Scientist: A lone tyrosine stands among the lysines, aspartates and aliphatic side chains of this mostly helical site. The target is an ArsR/SmtB family metalloregulator from Bacteroidota, and the binder is a nanobody, numbered sequentially rather than by an antibody scheme.

Target: MAKKSSGNLAEGRKILRALNHKLRLKLIKYIDKNKGTFVKKMYKDLKLEQSVTSQHLRILREAGIVTTQREGKNIRYFIDYDRVKFIIKRVDDFLD

Starting binder: QVQLVESGGGSVQAGGSLRLSCAASGKSLSSYNVGWFRQAPGKEREGVAALVRADGGTYYADSVKGRFTVSLDNAKNTVYLQMNSLKPEDTALYYCAAGVPLLVSGLDESVYVYWGQGTQVTVSA

The two are predicted to dock like this:
Amino acid sequence: MAKKSSGNLAEGRKILRALNHKLRLKLIKYIDKNKGTFVKKMYKDLKLEQSVTSQHLRILREAGIVTTQREGKNIRYFIDYDRVKFIIKRVDDFLD
Amino acid sequence: QVQLVESGGGSVQAGGSLRLSCAASGKSLSSYNVGWFRQAPGKEREGVAALVRADGGTYYADSVKGRFTVSLDNAKNTVYLQMNSLKPEDTALYYCAAGVPLLVSGLDESVYVYWGQGTQVTVSA
């Protein structure tokens, strides 16, 4: 099942654009290091405002870089490793 | 595209030393997280040692701390694993891996995108 070439490129640009922000990179590293985490732990540990943290997490989720899982009243954020690796490897291979 | 080729494996008696090499072609390893993994028969593959670009750190599994050292020679585009005080429990197929530096969990195989084919290390009692 092949995807359209223009769709794959647009998707790749969306992910790369989502990665082009220092704070979002910090959030990705934090989520990866902790193998999933909650918003409150992120903004408290990184000394960020809750609203700023939630806004950037939304951008990461819309780009498909993070996913969520409901755990009772809380939502845990995870890196989608398969999606991130797939897109980053394709971009890396294009730059050869 | 990064191609990784491991070498330096072999048989050694307990207490001995080996140095594994992983030569890369395509792109410079200095732009990547690099790691060593191993898989013993009947066991899951586990992270052994890693150089993580994002924080400049080196990471080791508890079972090898103080005995193994990971290093990178940029001029040769080669990563090394120096293994000292080897034990029979270190017997495994050892893999080199490279990952994009966005991620920091260097001992987790999930963050690596390029893999070598492995080199066998056998440590006899």
């Amino acid at each position: 099942m092949a995807k359209k070439s223009s769709g794959n490129l647009a998707e790749g640009r969306k992910i790369l654009r989502a990665l082009n922000h220092k704070l979002r990179l910090k959030l990705i590293k934090y989520i990866d290091k902790n193998k999933g985490t909650f918003v409150k732990k992120m903004y408290k540990d990184l000394k960020l405002e809750q609203s700023v943290t939630s806004q950037h997490l939304r951008i990461l989720r819309e780009a498909g870089i993070v996913t969520t899982q409901r755990e009772g009243k809380n939502i845990r954020y995870f890196i989608d490793y398969d999606r991130v690796k797939f897109i980053i490897k394709r971009v890396d291979d294009f730059l050869d | 595209q990064v191609q990784l080729v491991e070498s330096g494996g072999g048989s050694v008696q307990a207490g001995g030393s080996l140095r594994l090499s992983c030569a890369a072609s395509g792109k410079s390893l200095s732009s990547y997280n690099v790691g060593w993994f191993r898989q013993a028969p009947g066991k899951e593959r586990e992270g052994v040692a890693a150089l993580v670009r994002a924080d400049g750190g080196t990471y080791y599994a508890d079972s090898v701390k103080g005995r193994f050292t990971v290093s990178l020679d940029n001029a040769k585009n080669t990563v090394y694993l120096q293994m000292n005080s080897l034990k029979p429990e270190d017997t495994a197929l050892y893999y080199c891996a490279a990952g994009v530096p966005l991620l920091v969990s260097g001992l987790d195989e999930s963050v690596y995108v390029y893999w070598g084919q492995g080199t066998q290390v056998t440590v006899s009692a």

Colleague: That tyrosine is the target's Tyr81, and the binder's CDR3 lies against it. Every structure and outcome here is computed, with nothing measured in a lab.

Scientist: The binder's Ala54, in CDR2, grazes target Lys29, and Val111, in CDR3, rests on target Tyr81. Say what A54E+V111T does to the interaction.

Colleague: It tightens the predicted interaction, and this candidate becomes the running best. Glu54 forms a salt bridge with target Lys29, while Thr111 stays on Tyr81. The charge pair is a plausible reason, though the replacements aren't tested separately.

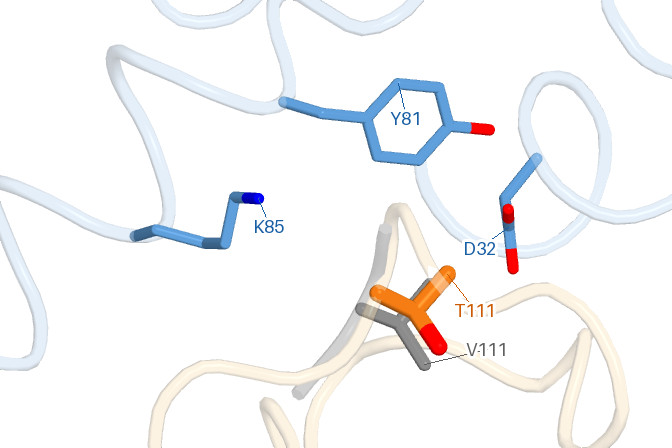
V111T near target Asp32, Tyr81 and Lys85, with the old side chain gray, the new one orange and target residues blue. In every panel, a dashed line is a polar contact in that particular model; the text counts only contacts that most of the models share.

Scientist: In CDR3, Ser105 hydrogen-bonds to target Asp32 and Lys35, and Tyr112 brushes target Lys85. I wonder whether S105T+Y112L makes a weaker binder.

Colleague: Yes, far weaker in the prediction, with no reliable pose to inspect. Threonine keeps the hydroxyl, but its extra methyl might crowd those hydrogen bonds. Losing the tyrosine could matter too.

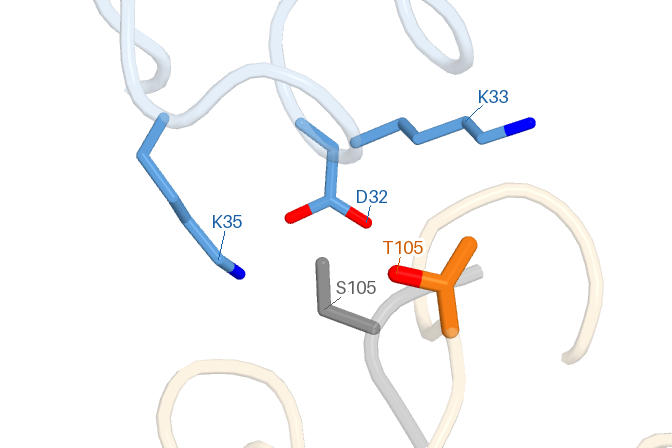
S105T beside target Asp32, Lys33 and Lys35.

Scientist: Thr111 leans on target Tyr81, next to that lightly engaged Tyr112. Would T111N+Y112S help or hurt?

Colleague: Hurt, badly, as modelled. Asn111 still meets Tyr81 and Ser112 still skims Lys85, so those contacts explain little. Nearby packing rearranges, which may mean these residues help shape the loop.

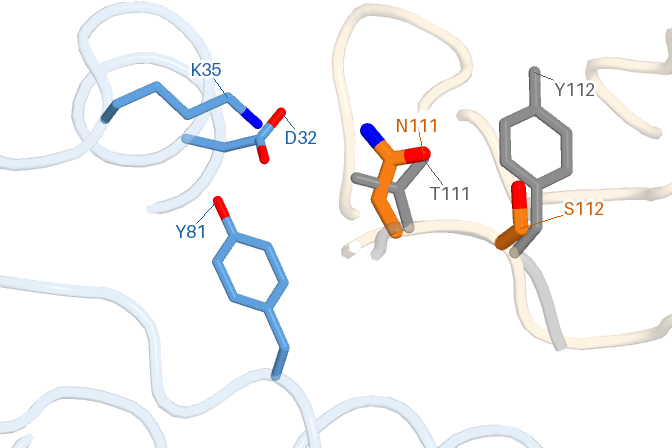
T111N+Y112S with target Asp32, Lys35 and Tyr81.

Scientist: The binder's Tyr32, in CDR1, hydrogen-bonds to target Asp92, and Val100, in CDR3, sits against target Val84, Lys85 and Ile88. Say what Y32W+V100G does.

Colleague: It loosens the computed interaction. Trp32 lies against target Ile88 and Asp92 without the hydrogen bond, and Gly100 hardly reaches Ile88. The missing hydroxyl, the lost hydrophobic packing or both could be responsible.

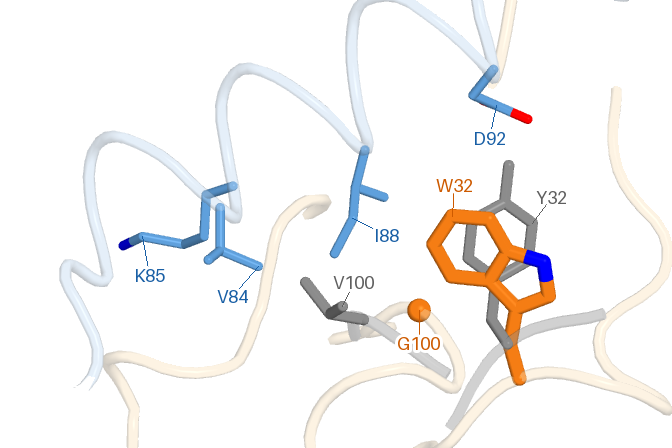
Y32W+V100G facing target Val84, Lys85, Ile88 and Asp92.

Scientist: Val104, in CDR3, lies along target Lys29 and Lys33, its backbone bonded to target Asp32. Tyr112 has only its glancing contact. Does V104T+Y112N weaken binding?

Colleague: Yes, predicted binding falls sharply, and no trustworthy pose emerges. Threonine has valine's shape but may suit the lysines' hydrocarbon stems less well. Alternatively, the loop may need Tyr112, since every candidate replacing it fares badly.

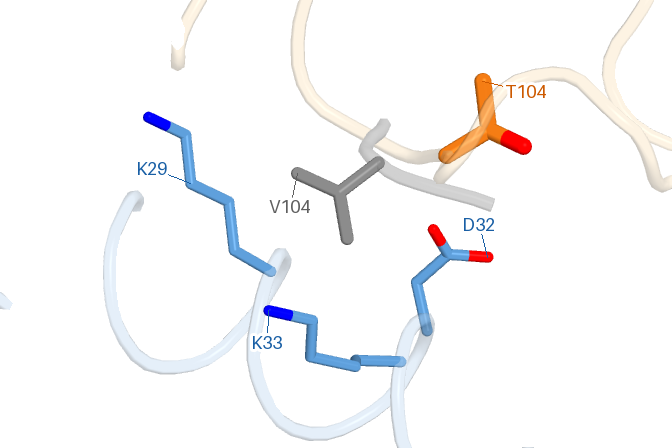
V104T among target Lys29, Asp32 and Lys33.

Scientist: Ser110, in CDR3, touches target Tyr81 and bonds through its backbone to target Lys85. Tyr114, at the loop's end, rests on target Lys89 and Asp92, hydrogen-bonding to the latter. Would S110G+Y114E help or hurt?

Colleague: It's expected to hurt greatly, and the binder can't be placed with confidence. Glutamate would bring a negative charge near target Asp92, and glycine could make the loop floppier.

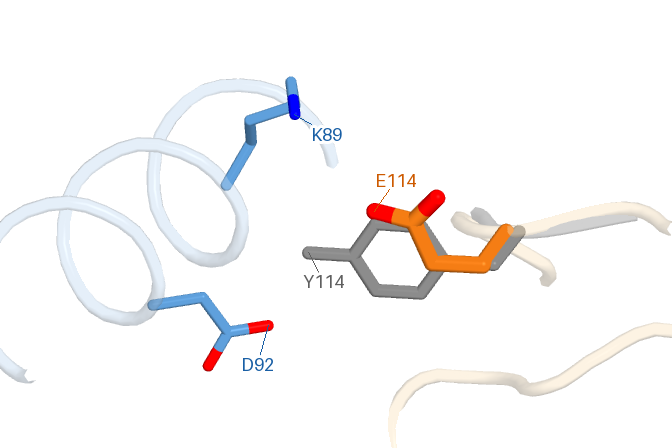
Y114E next to target Lys89 and Asp92.

Scientist: Glu54 pairs with target Lys29, and Tyr114 spans target Lys89 and Asp92. Say what E54D+Y114L does.

Colleague: It loosens the modelled interaction a great deal. Asp54 keeps the salt bridge, but Leu114 loses Asp92 and scarcely reaches Lys89. That suggests the tyrosine's ring and hydroxyl are the greater loss.

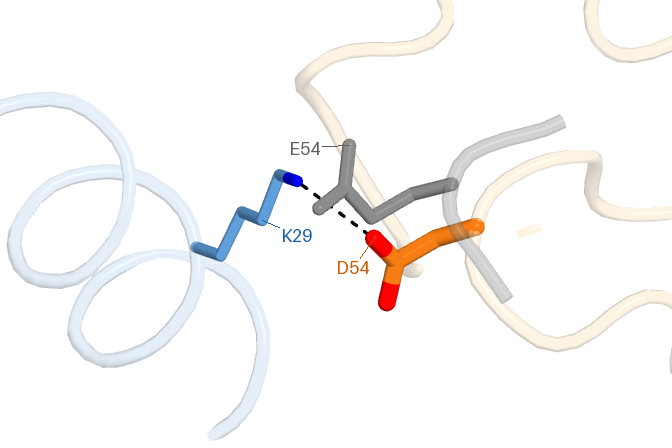
E54D beside target Lys29.

Scientist: Asp108, in CDR3, forms a salt bridge with target Lys35, which Ser105 also holds along with target Asp32. Might S105T+D108S make a weaker binder?

Colleague: Yes, much weaker by prediction, without a dependable pose. Serine can't supply the charge that suits Lys35. Both candidates carrying Thr105 also lack a clear pose, which casts suspicion on it without isolating it.

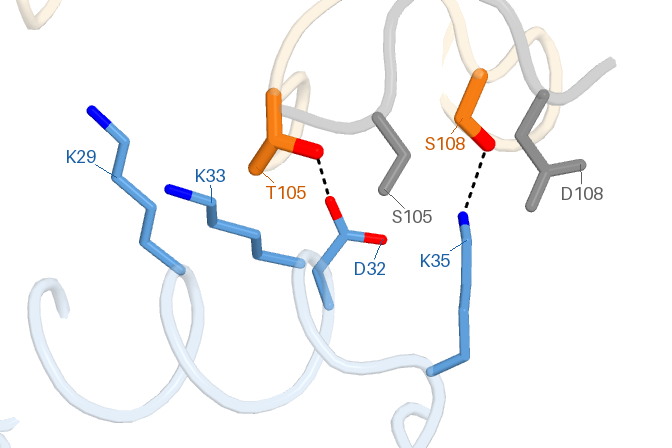
S105T+D108S near target Lys29, Asp32, Lys33 and Lys35.

Scientist: Ser110 sits by target Tyr81 and Lys85, and Val113, also in CDR3, lies against target Lys85 and Lys89. Would S110Y+V113Q help or hurt?

Colleague: Hurt, severely, in the model. The binder shifts: Tyr110 meets target Lys29 and hydrogen-bonds to target Asp32, while Gln113 moves onto target Ile88. The new contacts apparently don't make up for the original fit.

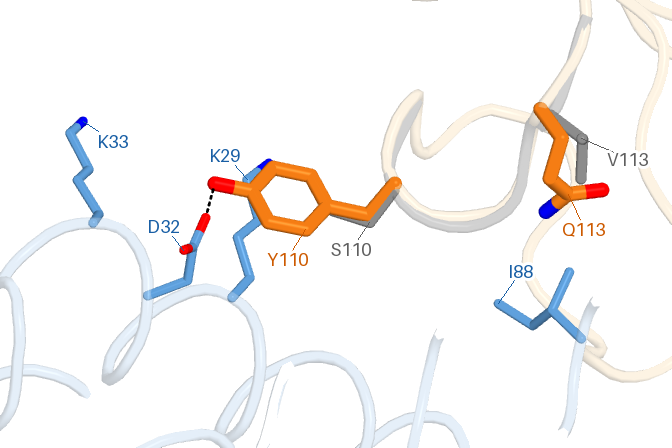
S110Y+V113Q with target Lys29, Asp32, Lys33 and Ile88, the old binder laid onto the new pose.

Scientist: Glu54 has its salt bridge to target Lys29, and Thr111 its contact with target Tyr81. Say what E54Y+T111I does.

Colleague: It greatly loosens the predicted interaction. Both new residues touch the same partners, but Tyr54 can't form the salt bridge. The starting binder lacks that bridge too, so the added bulk at either position may also count.

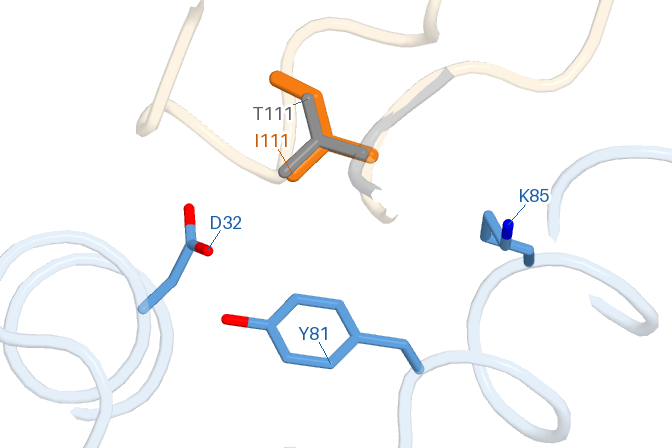
T111I near target Asp32, Tyr81 and Lys85.

Scientist: Gly57, in CDR2, has no lasting contact with the target, while Ser110 meets target Tyr81 and Lys85. Is G57S+S110K a weaker binder?

Colleague: Not weaker, just about equivalent as predicted, so the running best stays. Ser57 remains clear of the target, and Lys110 keeps both of serine's contacts. A backbone hydrogen bond needs no particular side chain, which may explain the tolerance.

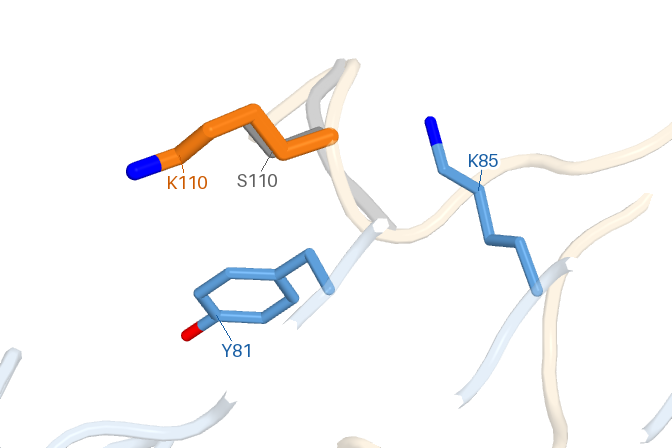
S110K beside target Tyr81 and Lys85.

Scientist: Asp108 pairs with target Lys35, and Tyr114 engages target Lys89 and Asp92. Would D108S+Y114H help or hurt?

Colleague: The computed interaction suffers heavily, and the pose moves. Ser108 lets go of the target, and His114 keeps a hydrogen bond to Asp92 but loses Lys89. That bond evidently can't compensate for the missing salt bridge and packing.

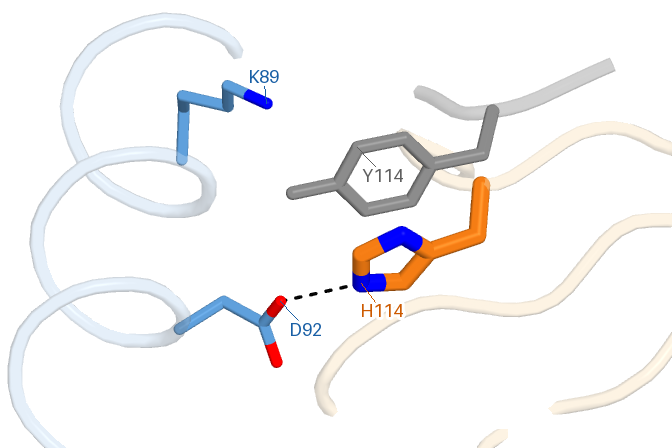
Y114H with target Lys89 and Asp92.

Scientist: Val104 rests on target Lys29 and Lys33, and Thr111 on target Tyr81. Say what V104E+T111F does.

Colleague: It loosens predicted binding drastically, leaving no credible pose. Glutamate seems a natural partner for lysines, but it would also sit near target Asp32 and, like threonine, reduce the hydrophobic surface. Phe111 may simply be too large.

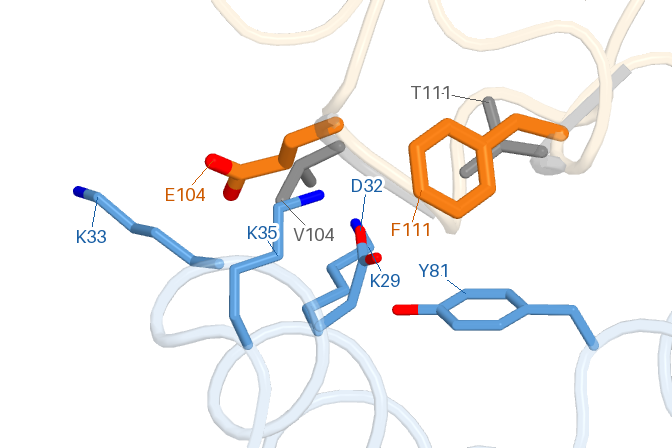
V104E+T111F with target Lys29, Asp32, Lys33, Lys35 and Tyr81.

Scientist: Lys27, in CDR1, touches target Asp92 and forms a salt bridge with target Asp96. Leu103, in CDR3, lies against target Asp32 and Tyr81. I wonder whether K27E+L103F weakens binding.

Colleague: Yes, it's a weaker binder in the prediction. Phe103 reaches further, adding target Ile28, Ile79 and Val84, but Glu27 puts a negative charge near both Asp92 and Asp96. Repulsion is the likely cost, and it could mask any benefit from the ring.

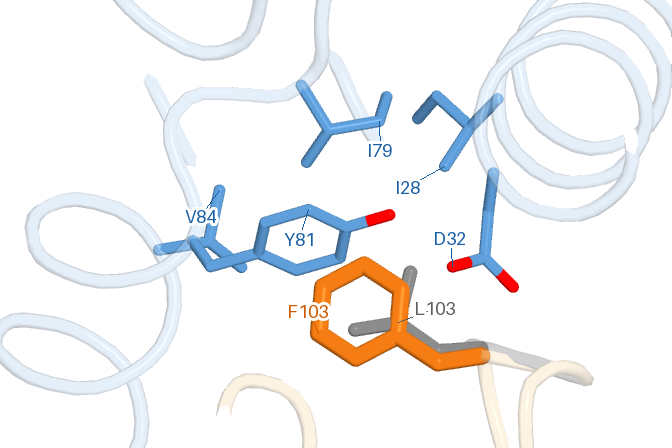
L103F among target Ile28, Asp32, Ile79, Tyr81 and Val84.

Scientist: In CDR3, Leu102 touches target Leu25, and Glu109 has no consistent target contact. Would L102F+E109P help or hurt?

Colleague: It's predicted to help, and this candidate becomes the running best. Phe102 nestles against target Leu19, Leu25, Ile28 and Val84, probably filling that hydrophobic patch better. Pro109 only grazes target Lys85 but may stiffen the loop, so the credit can't be assigned to one replacement.

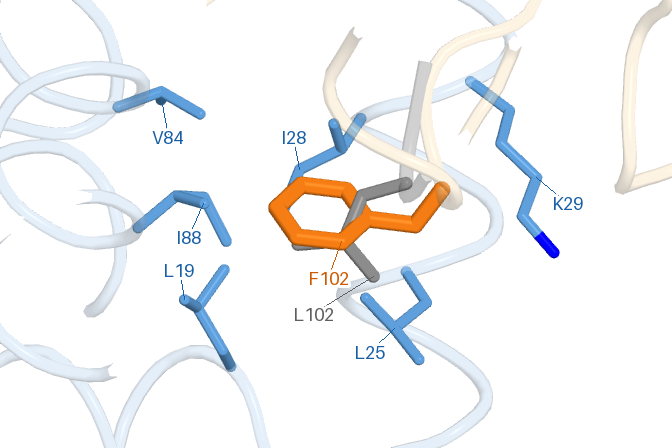
L102F with target Leu19, Leu25, Ile28, Lys29, Val84 and Ile88.

Scientist: In that design, Lys27 still meets target Asp92 and Asp96, and Ser110 target Tyr81 and Lys85. Say what K27S+S110W does.

Colleague: It loosens the modelled interaction considerably. Ser27 falls out of contact, giving up the salt bridge, while Trp110 keeps serine's contacts. Since lysine is tolerated at 110, a rigid ring there may be part of the problem.

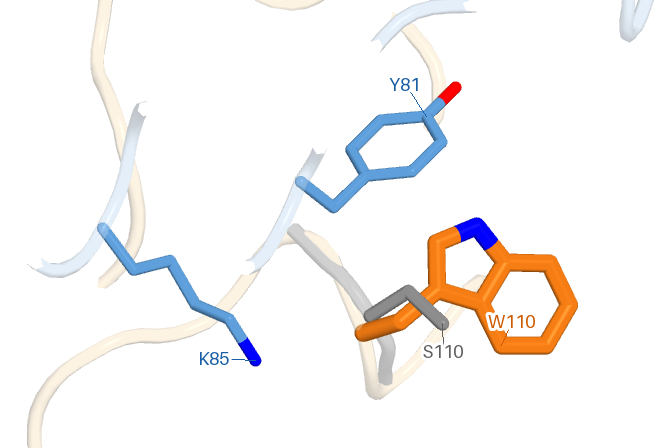
S110W beside target Tyr81 and Lys85.

Scientist: Which design comes out best overall?

Colleague: The one carrying A54E+V111T and L102F+E109P. It is predicted to bind far better than the start, with a confidently modelled interface.

Final binder: QVQLVESGGGSVQAGGSLRLSCAASGKSLSSYNVGWFRQAPGKEREGVAALVREDGGTYYADSVKGRFTVSLDNAKNTVYLQMNSLKPEDTALYYCAAGVPFLVSGLDPSTYVYWGQGTQVTVSA

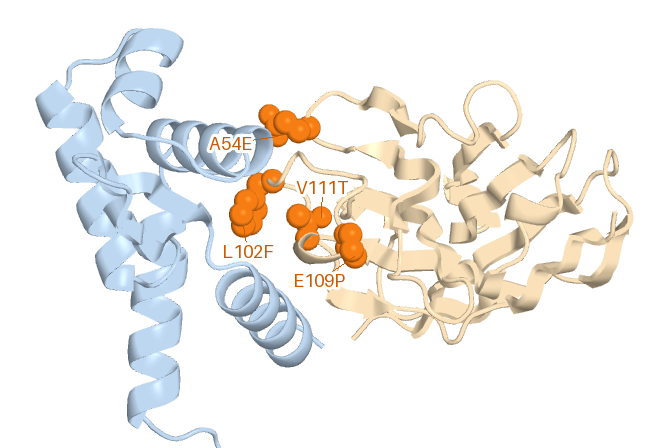
The final complex, with the target pale blue, the binder pale orange and side chains that differ from the start as orange spheres.

Scientist: So what does this target want from a binder?

Colleague: The predictions favor a hydrophobic CDR3 core: an aromatic at 102 against target Leu19, Leu25, Ile28 and Val84, with aliphatic residues at 100, 103, 104 and 113. Around it they favor complementary charges, with binder Glu54 at target Lys29, Asp108 at target Lys35, and Lys27 at target Asp96. Binder Ser105 bonds to target Asp32 and Lys35, binder Tyr32 and Tyr114 bond to target Asp92, and a compact Thr111 sits on target Tyr81.

Because the replacements come in pairs, the warnings about single positions are inferences. The predictions argue against acids facing target Asp92 and Asp96, polar residues at 104, threonine at 105, rings at 110 and larger side chains at 111. They also favor keeping the tyrosines at 112 and 114, even though Tyr112 has so little contact with the target.